# Fitting a helical minibinder to a finger millet BACK domain protein

Our target was a BPM/SPOP BACK domain-containing protein from Eleusine coracana subsp. coracana, or possibly one domain of it: MKLMCEEMLCERINMTSVLESLAVAKDHGCQTLEAMCLEFIDRPGNLKAVMETEGFQKIKTKCPGLLVELLMNKFAT

We started from this 77-residue minibinder: DKDEIDELERIIEQLEEVKDRIESLIARARAALAADAGDPKAVRRIEKRIIELEDILAFVDDLIDEFEDKLEKAKSQ

In silico complex, binder last:
Amino acid sequence: MKLMCEEMLCERINMTSVLESLAVAKDHGCQTLEAMCLEFIDRPGNLKAVMETEGFQKIKTKCPGLLVELLMNKFAT
Amino acid sequence: DKDEIDELERIIEQLEEVKDRIESLIARARAALAADAGDPKAVRRIEKRIIELEDILAFVDDLIDEFEDKLEKAKSQ
């Protein structure tokens, strides 16, 4: 079921998976998963660590608009 | 592809805005460092913040370069 897969992804949020999970959440309208991924990325030091992963390289190629949105949200204020 | 070129130009423009914001934050942090030179805890906190911002700035510069290369390739097709 859709809700069950979202719960499993929420339990697996980490440095290597968070951007793929965020992309899945946006593609399927999973608002809870999206919010949790963004919260994880906003923790001190996590943005830099995430940017050094292979998951980041994939998202940079497949969905660069996602990366721009993250950076704008982090620094727009 | 015209749509790809427009998307890449938008991405680059937004990344340049992020870069400008980060540069402003670094300038403000350096000014605060000079003003609080007598408080060792404040100095250490501000220096750590500057290092984090400079690392992110370098990464944003690399992103801009990569997307400018993609834009150039898209325009030559």

Let's look at the site. The binder's two helices lay against a mostly helical target surface, where M51, F56, P64, V68, L71, M72 and F75 offered nonpolar side chains and K48 and K60 supplied positive charge. All structures and binding effects here were model predictions, and experiments might show something different.

Each design was built on the best one so far, which we'll call the baseline, and compared with it. Substituted residues always belonged to the binder, and the residues they touched to the target.

## 1. D39G

We begin in the loop between the binder's helices, where D39 had no stable contact with the target. Predicted binding was unchanged, and the starting design remained the baseline. Glycine made no contact either, so this position probably mattered little to the interface.

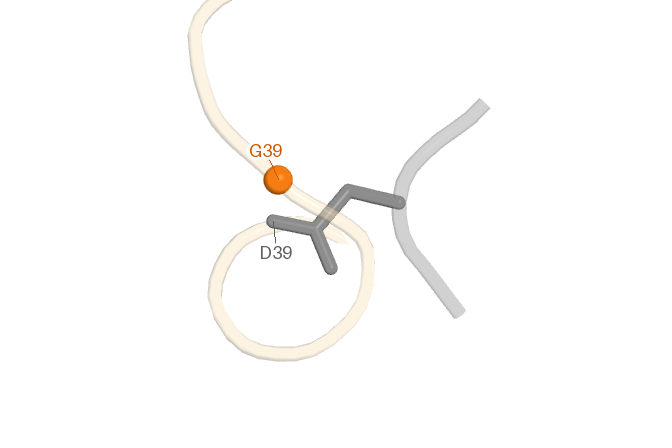
D39G, with the old side chain in gray and the new residue in orange; target residues, blue in close-ups, were too distant to draw. These views use one predicted model apiece and draw its polar contacts as dashes; only those that persist from model to model count as bonds in the text.

## 2. Q14D/A58K/I64R/K73A

Q14, on the first helix, rested against target V68, while A58, I64 and K73 on the second had no lasting contacts. The result was a predicted gain, and all four substitutions entered the baseline.

D14 reached both V68 and M72, and binder R21 gained a hydrogen bond to the backbone of M72. The first helix may have seated better, but we can't separate the aspartate's effect from those of its three companions.

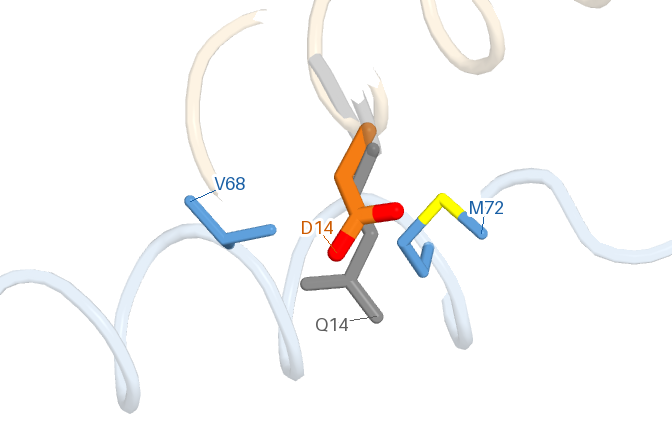
Q14D beside target V68 and M72.

## 3. E7I/D14Y/V60H/L63V

Here E7 grazed target P64, D14 touched V68 and M72, V60 brushed L71, and L63 lay against F56 and K60. Predicted binding was sharply reduced, so the baseline stood.

No reliable pose emerged, leaving us no new contacts to inspect. A bulky tyrosine, a polar histidine near L71 or a valine too short to reach F56 could each have contributed.

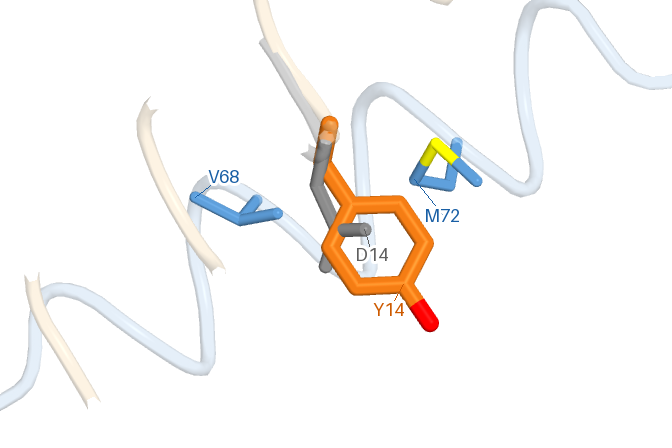
D14Y laid onto the earlier design's pose, with target V68 and M72.

## 4. L63M

Now take position 63 alone, where leucine on the second helix met target F56 and K60. Methionine improved predicted binding and was carried forward.

M63 kept both partners. Nearby, binder I56 gained target M51, and binder F59 exchanged target F56 for target E52. The longer, unbranched side chain probably allowed a better fit while keeping the patch nonpolar.

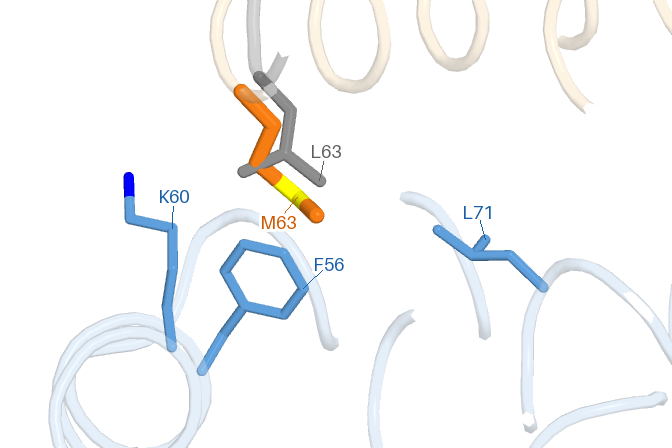
L63M among target F56, K60 and L71.

## 5. L15K/I22R/F67L

On the first helix, L15 touched target V68 and I22 touched F75; on the second, F67 lay against K60 and P64. A large predicted loss followed, and the substitutions were dropped.

The binder could not be placed with confidence. Two charged side chains now occupied positions that had faced nonpolar surface, and the cost of stripping water from them was a plausible cause. Losing the aromatic ring at 67 may have added to it.

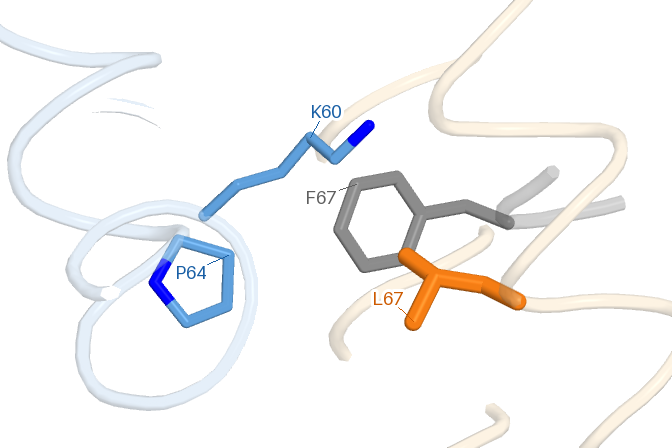
F67L beside target K60 and P64.

## 6. I11L/A31R/F59G

I11, early in the first helix, contacted target P64 and V68, while A31 had no steady partner. F59, on the second helix, leaned on target M51 and E52. Predicted binding improved, giving us a new baseline.

L11 kept the same partners, R31 found none, and G59 only skimmed M51. Binder E66 gained packing against target K60, while R21 lost its hydrogen bond to M72. These contacts didn't readily explain the gain. Removing a bulky ring perhaps eased the fit, but that substitution was never tested alone.

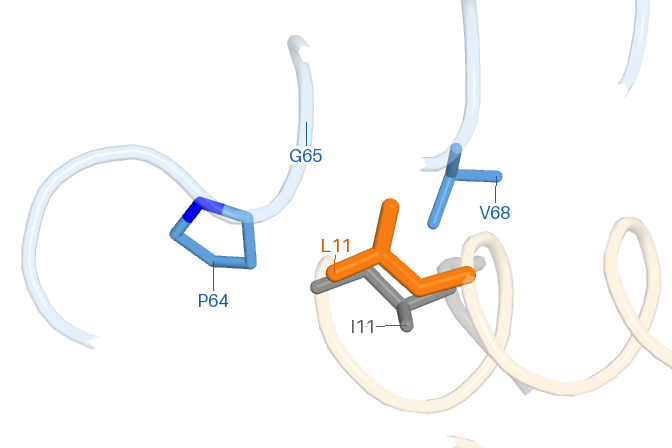
I11L near target P64, G65 and V68.

## 7. D14N

What about the charge at 14, where aspartate sat against target V68 and M72? Asparagine left predicted binding essentially unchanged, and the baseline kept D14. The neutral, similarly sized amide touched the same pair, suggesting that the negative charge itself contributed little.

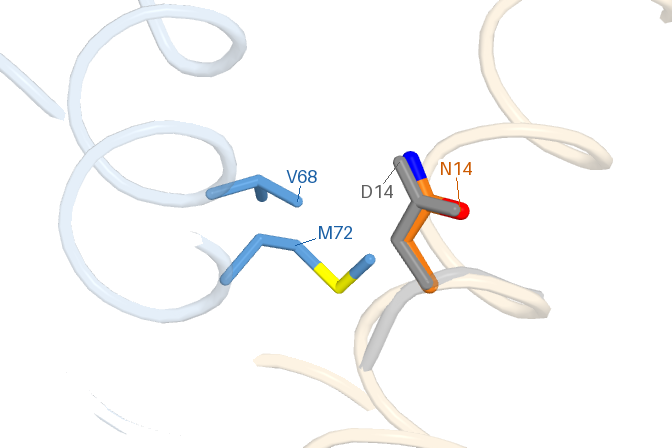
D14N alongside target V68 and M72.

## 8. F67A

Next comes F67, whose ring lay against target K60 and P64 late in the second helix. With alanine there, predicted binding was reduced, so phenylalanine stayed.

A67 held no stable contact, and binder R21 shifted a backbone hydrogen bond from target F75 to M72. A methyl group presumably couldn't cover the proline ring and the lysine's hydrocarbon stem as phenylalanine had.

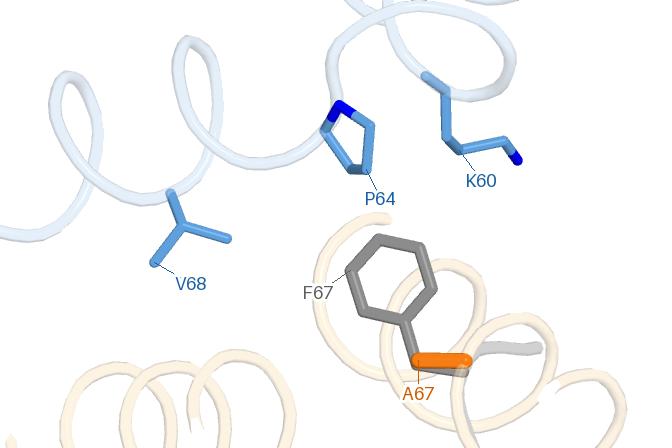
F67A with target K60, P64 and V68.

## 9. D14I/V60Y

D14 touched target V68 and M72, while V60 made only glancing contact with M51 and L71. This pair brought a steep predicted loss and was set aside.

There was no dependable pose to read. Notice, though, that designs 3 and 9 both put a ring at 60, where space may have been tight. Both also put a more hydrophobic residue at 14, so the cause remained open.

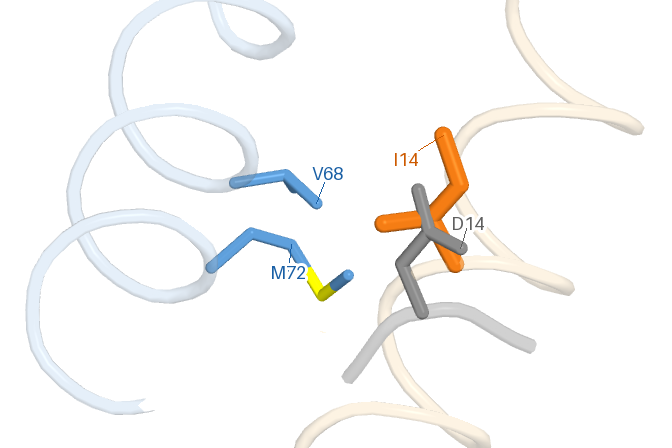
D14I next to target V68 and M72.

## 10. D14N/E66D

D14 again started against target V68 and M72, and E66 on the second helix both packed against K60 and formed a salt bridge with it. Predicted binding held level, and the baseline did not move.

N14 retained its neighbors. The shorter D66 gave up the packing but preserved the salt bridge, suggesting that glutamate's extra length was dispensable.

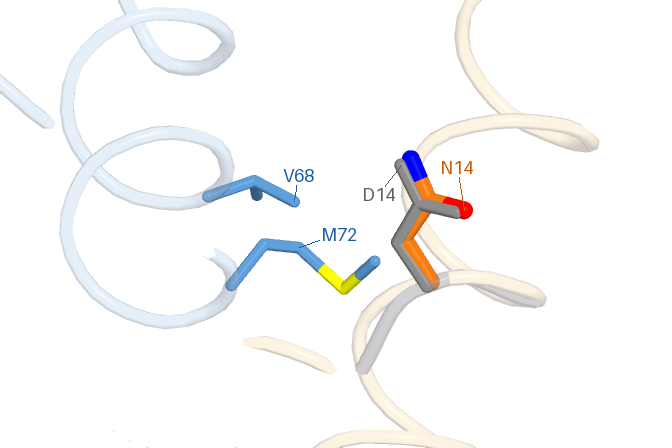
The D14N substitution of this pair, with target V68 and M72.

## 11. E17R

This substitution reversed the charge of E17, which touched target M72 and A76 from the first helix. We saw neither a clear predicted gain nor a loss, and E17 was retained. Arginine kept M72 and let go of A76. The position was probably exposed enough for either charge to remain in water.

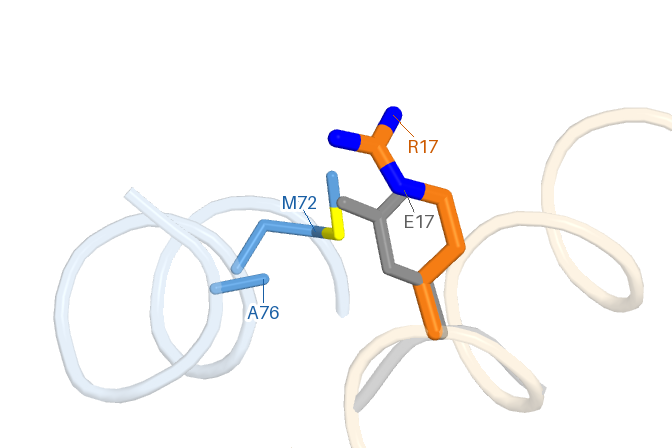
E17R beside target M72 and A76.

## 12. D14E/L15I/M63Q

D14 contacted target V68 and M72, L15 contacted V68, and M63 in this baseline lay against F56 and L67. Predicted binding was greatly reduced, and none of the three was kept.

E14 held both partners, but I15 scarcely reached V68, and Q63 touched K60 and L67 without F56. Elsewhere, binder L11 lost P64, E66 and F67 lost their packing on K60, and F67 picked up V68. A polar amide in a nonpolar patch, together with altered branching at 15, may have disturbed both helices' fit.

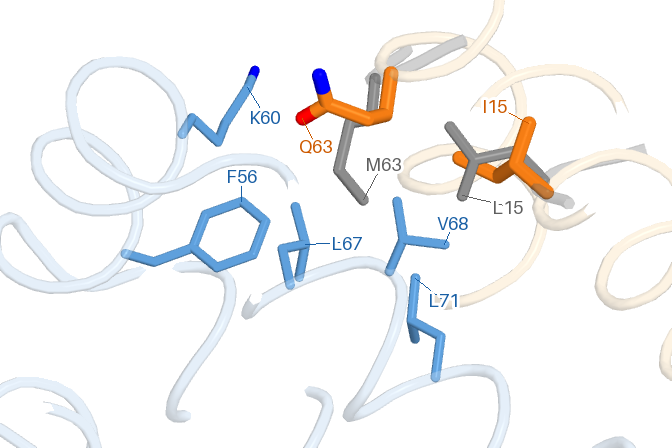
M63Q and L15I among target F56, K60, L67, V68 and L71.

## 13. L15M/V18E/I22V/F67Y

Follow the first helix: L15 met target V68, V18 met L71, M72 and F75, and I22 met F75. On the other helix, F67 covered K60 and P64. The predicted loss was large, leaving the baseline in place.

No convincing pose was found. The likeliest culprit was glutamate at 18, a charge facing three nonpolar residues, though the other substitutions could also have altered the fit.

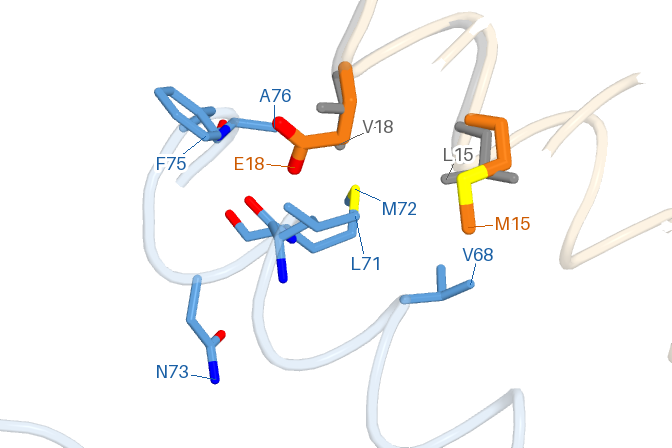
V18E and L15M laid onto the earlier design's pose, with target residues including V68, L71, M72 and F75.

## 14. L11M/D14G/E17D/V18K

All four positions lay on the first helix. L11 touched target P64 and V68; D14 touched V68 and M72; E17 touched M72 and A76; and V18 touched L71, M72 and F75. Predicted binding fell heavily, and the design was discarded.

Its placement was uncertain. Both charges had now appeared at 18 in designs with large losses, consistent with a need for a nonpolar residue there. Glycine at 14 might also have loosened the helix.

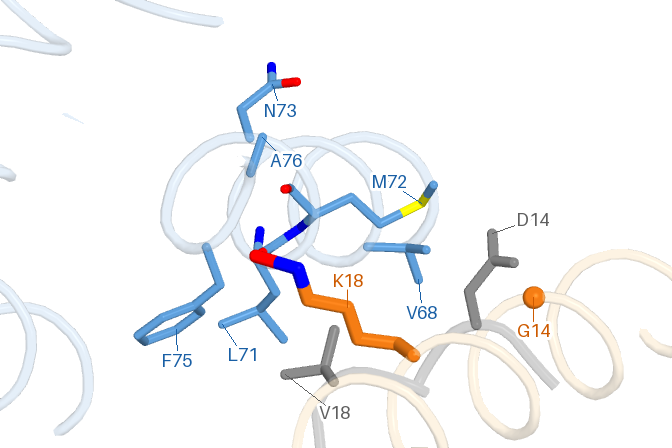
V18K and D14G with target residues including V68, L71, M72 and F75.

## 15. E17K/R30K/A37R/E52D

E17 contacted target M72 and A76, while R30 and the loop residue A37 had no regular partners. Binder E52, on the second helix, hydrogen-bonded to the backbone of target G45 and rested on K48. Predicted binding stayed about the same, as did our choice of baseline.

K17 kept only M72, and K30 and R37 remained off the interface. D52 replaced its predecessor's contacts with a salt bridge to K48, possibly an even trade.

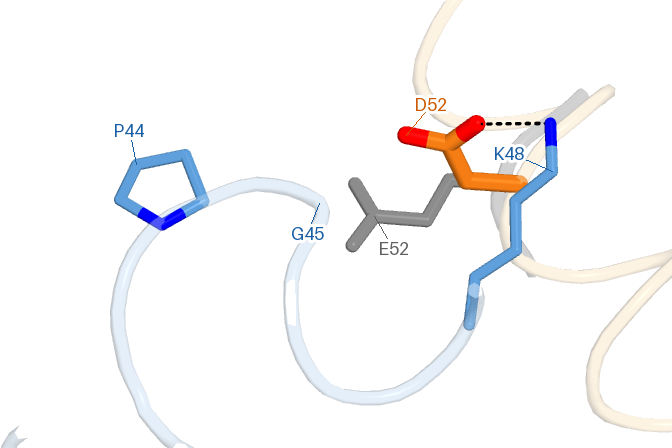
E52D near target P44, G45 and K48.

## 16. L11M/D55G

L11 sat against target P64 and V68, and D55 on the second helix packed against K48 and formed a salt bridge with it. Together the substitutions improved predicted binding, and both joined the baseline.

M11 kept the same partners, G55 hardly reached K48, and binder E52 gained packing on target G45. So the gain came despite a lost salt bridge. Flexible methionine may have fitted better, or glycine may have let the helix approach more closely; this design couldn't tell us which.

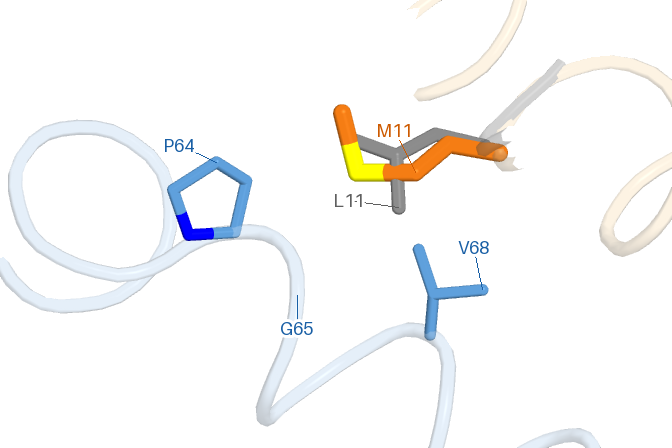
L11M beside target P64, G65 and V68.

## 17. V18L/I22V/E52R/L53V

V18 lay against target L71, M72 and F75. I22 also touched F75, L53 just brushed it, and binder E52 packed against and hydrogen-bonded to G45. Predicted binding was strongly reduced, and the baseline was retained.

Without a trustworthy pose, we can only infer why. Three substitutions reshaped the surface around F75, so staying nonpolar may not have sufficed. Arginine at 52 might also have been repelled by target K48.

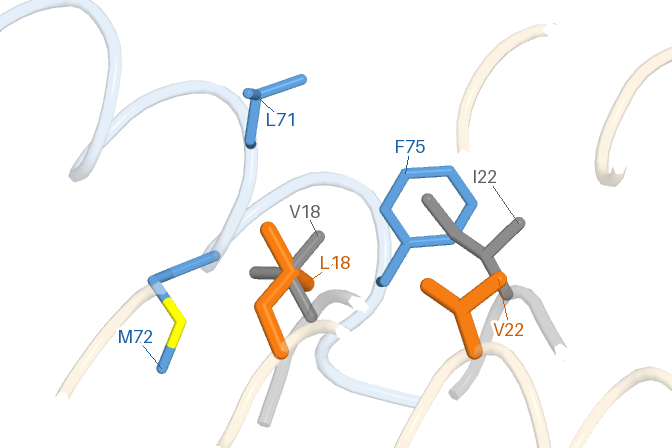
V18L and I22V with target L71, M72 and F75.

## What this target wanted from a binder

The best overall was design 16, with predicted binding far better than at the start: DKDEIDELERMIEDLEEVKDRIESLIARARRALAADAGDPKAVRRIEKRIIELEGILKGVDDMRDEFEDKLEAAKSQ

It carried I11M/Q14D/A31R/D55G/A58K/F59G/L63M/I64R/K73A, and its interface was confidently predicted.

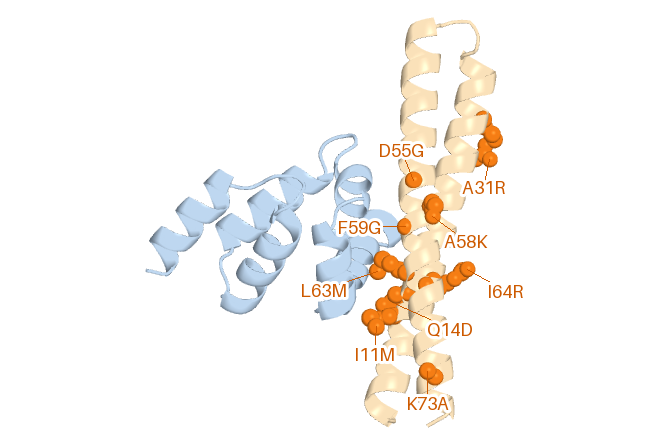
The final complex, with the target in pale blue, the binder in pale orange and side chains changed from the start as orange spheres.

So what should you take away? The predictions favored a nonpolar stripe along the binder's first helix: M11 and L15 against target V68, V18 against L71, M72 and F75, and I22 and L25 against F75. On the second helix, I56 spanned target L47, K48, M51 and F75, and compact V60 met L71. The clearest evidence, from single substitutions, favored flexible methionine over leucine at 63, beside target F56, and phenylalanine over alanine at 67, against K60 and P64.

Around that core, the predictions allowed more freedom: aspartate or asparagine at 14, either charge at 17, and either acid at 52 and 66, near the target's lysines. Glycines at 55 and 59 accompanied gains, though never in isolation.

Finally, the predictions argued against charged or polar residues at 15, 18, 22 and 63, rings at 60, and reshaping several contacts around target F75 at once. Those warnings all came from combined substitutions, but together they favored a closely fitted nonpolar core with charge kept at its rim.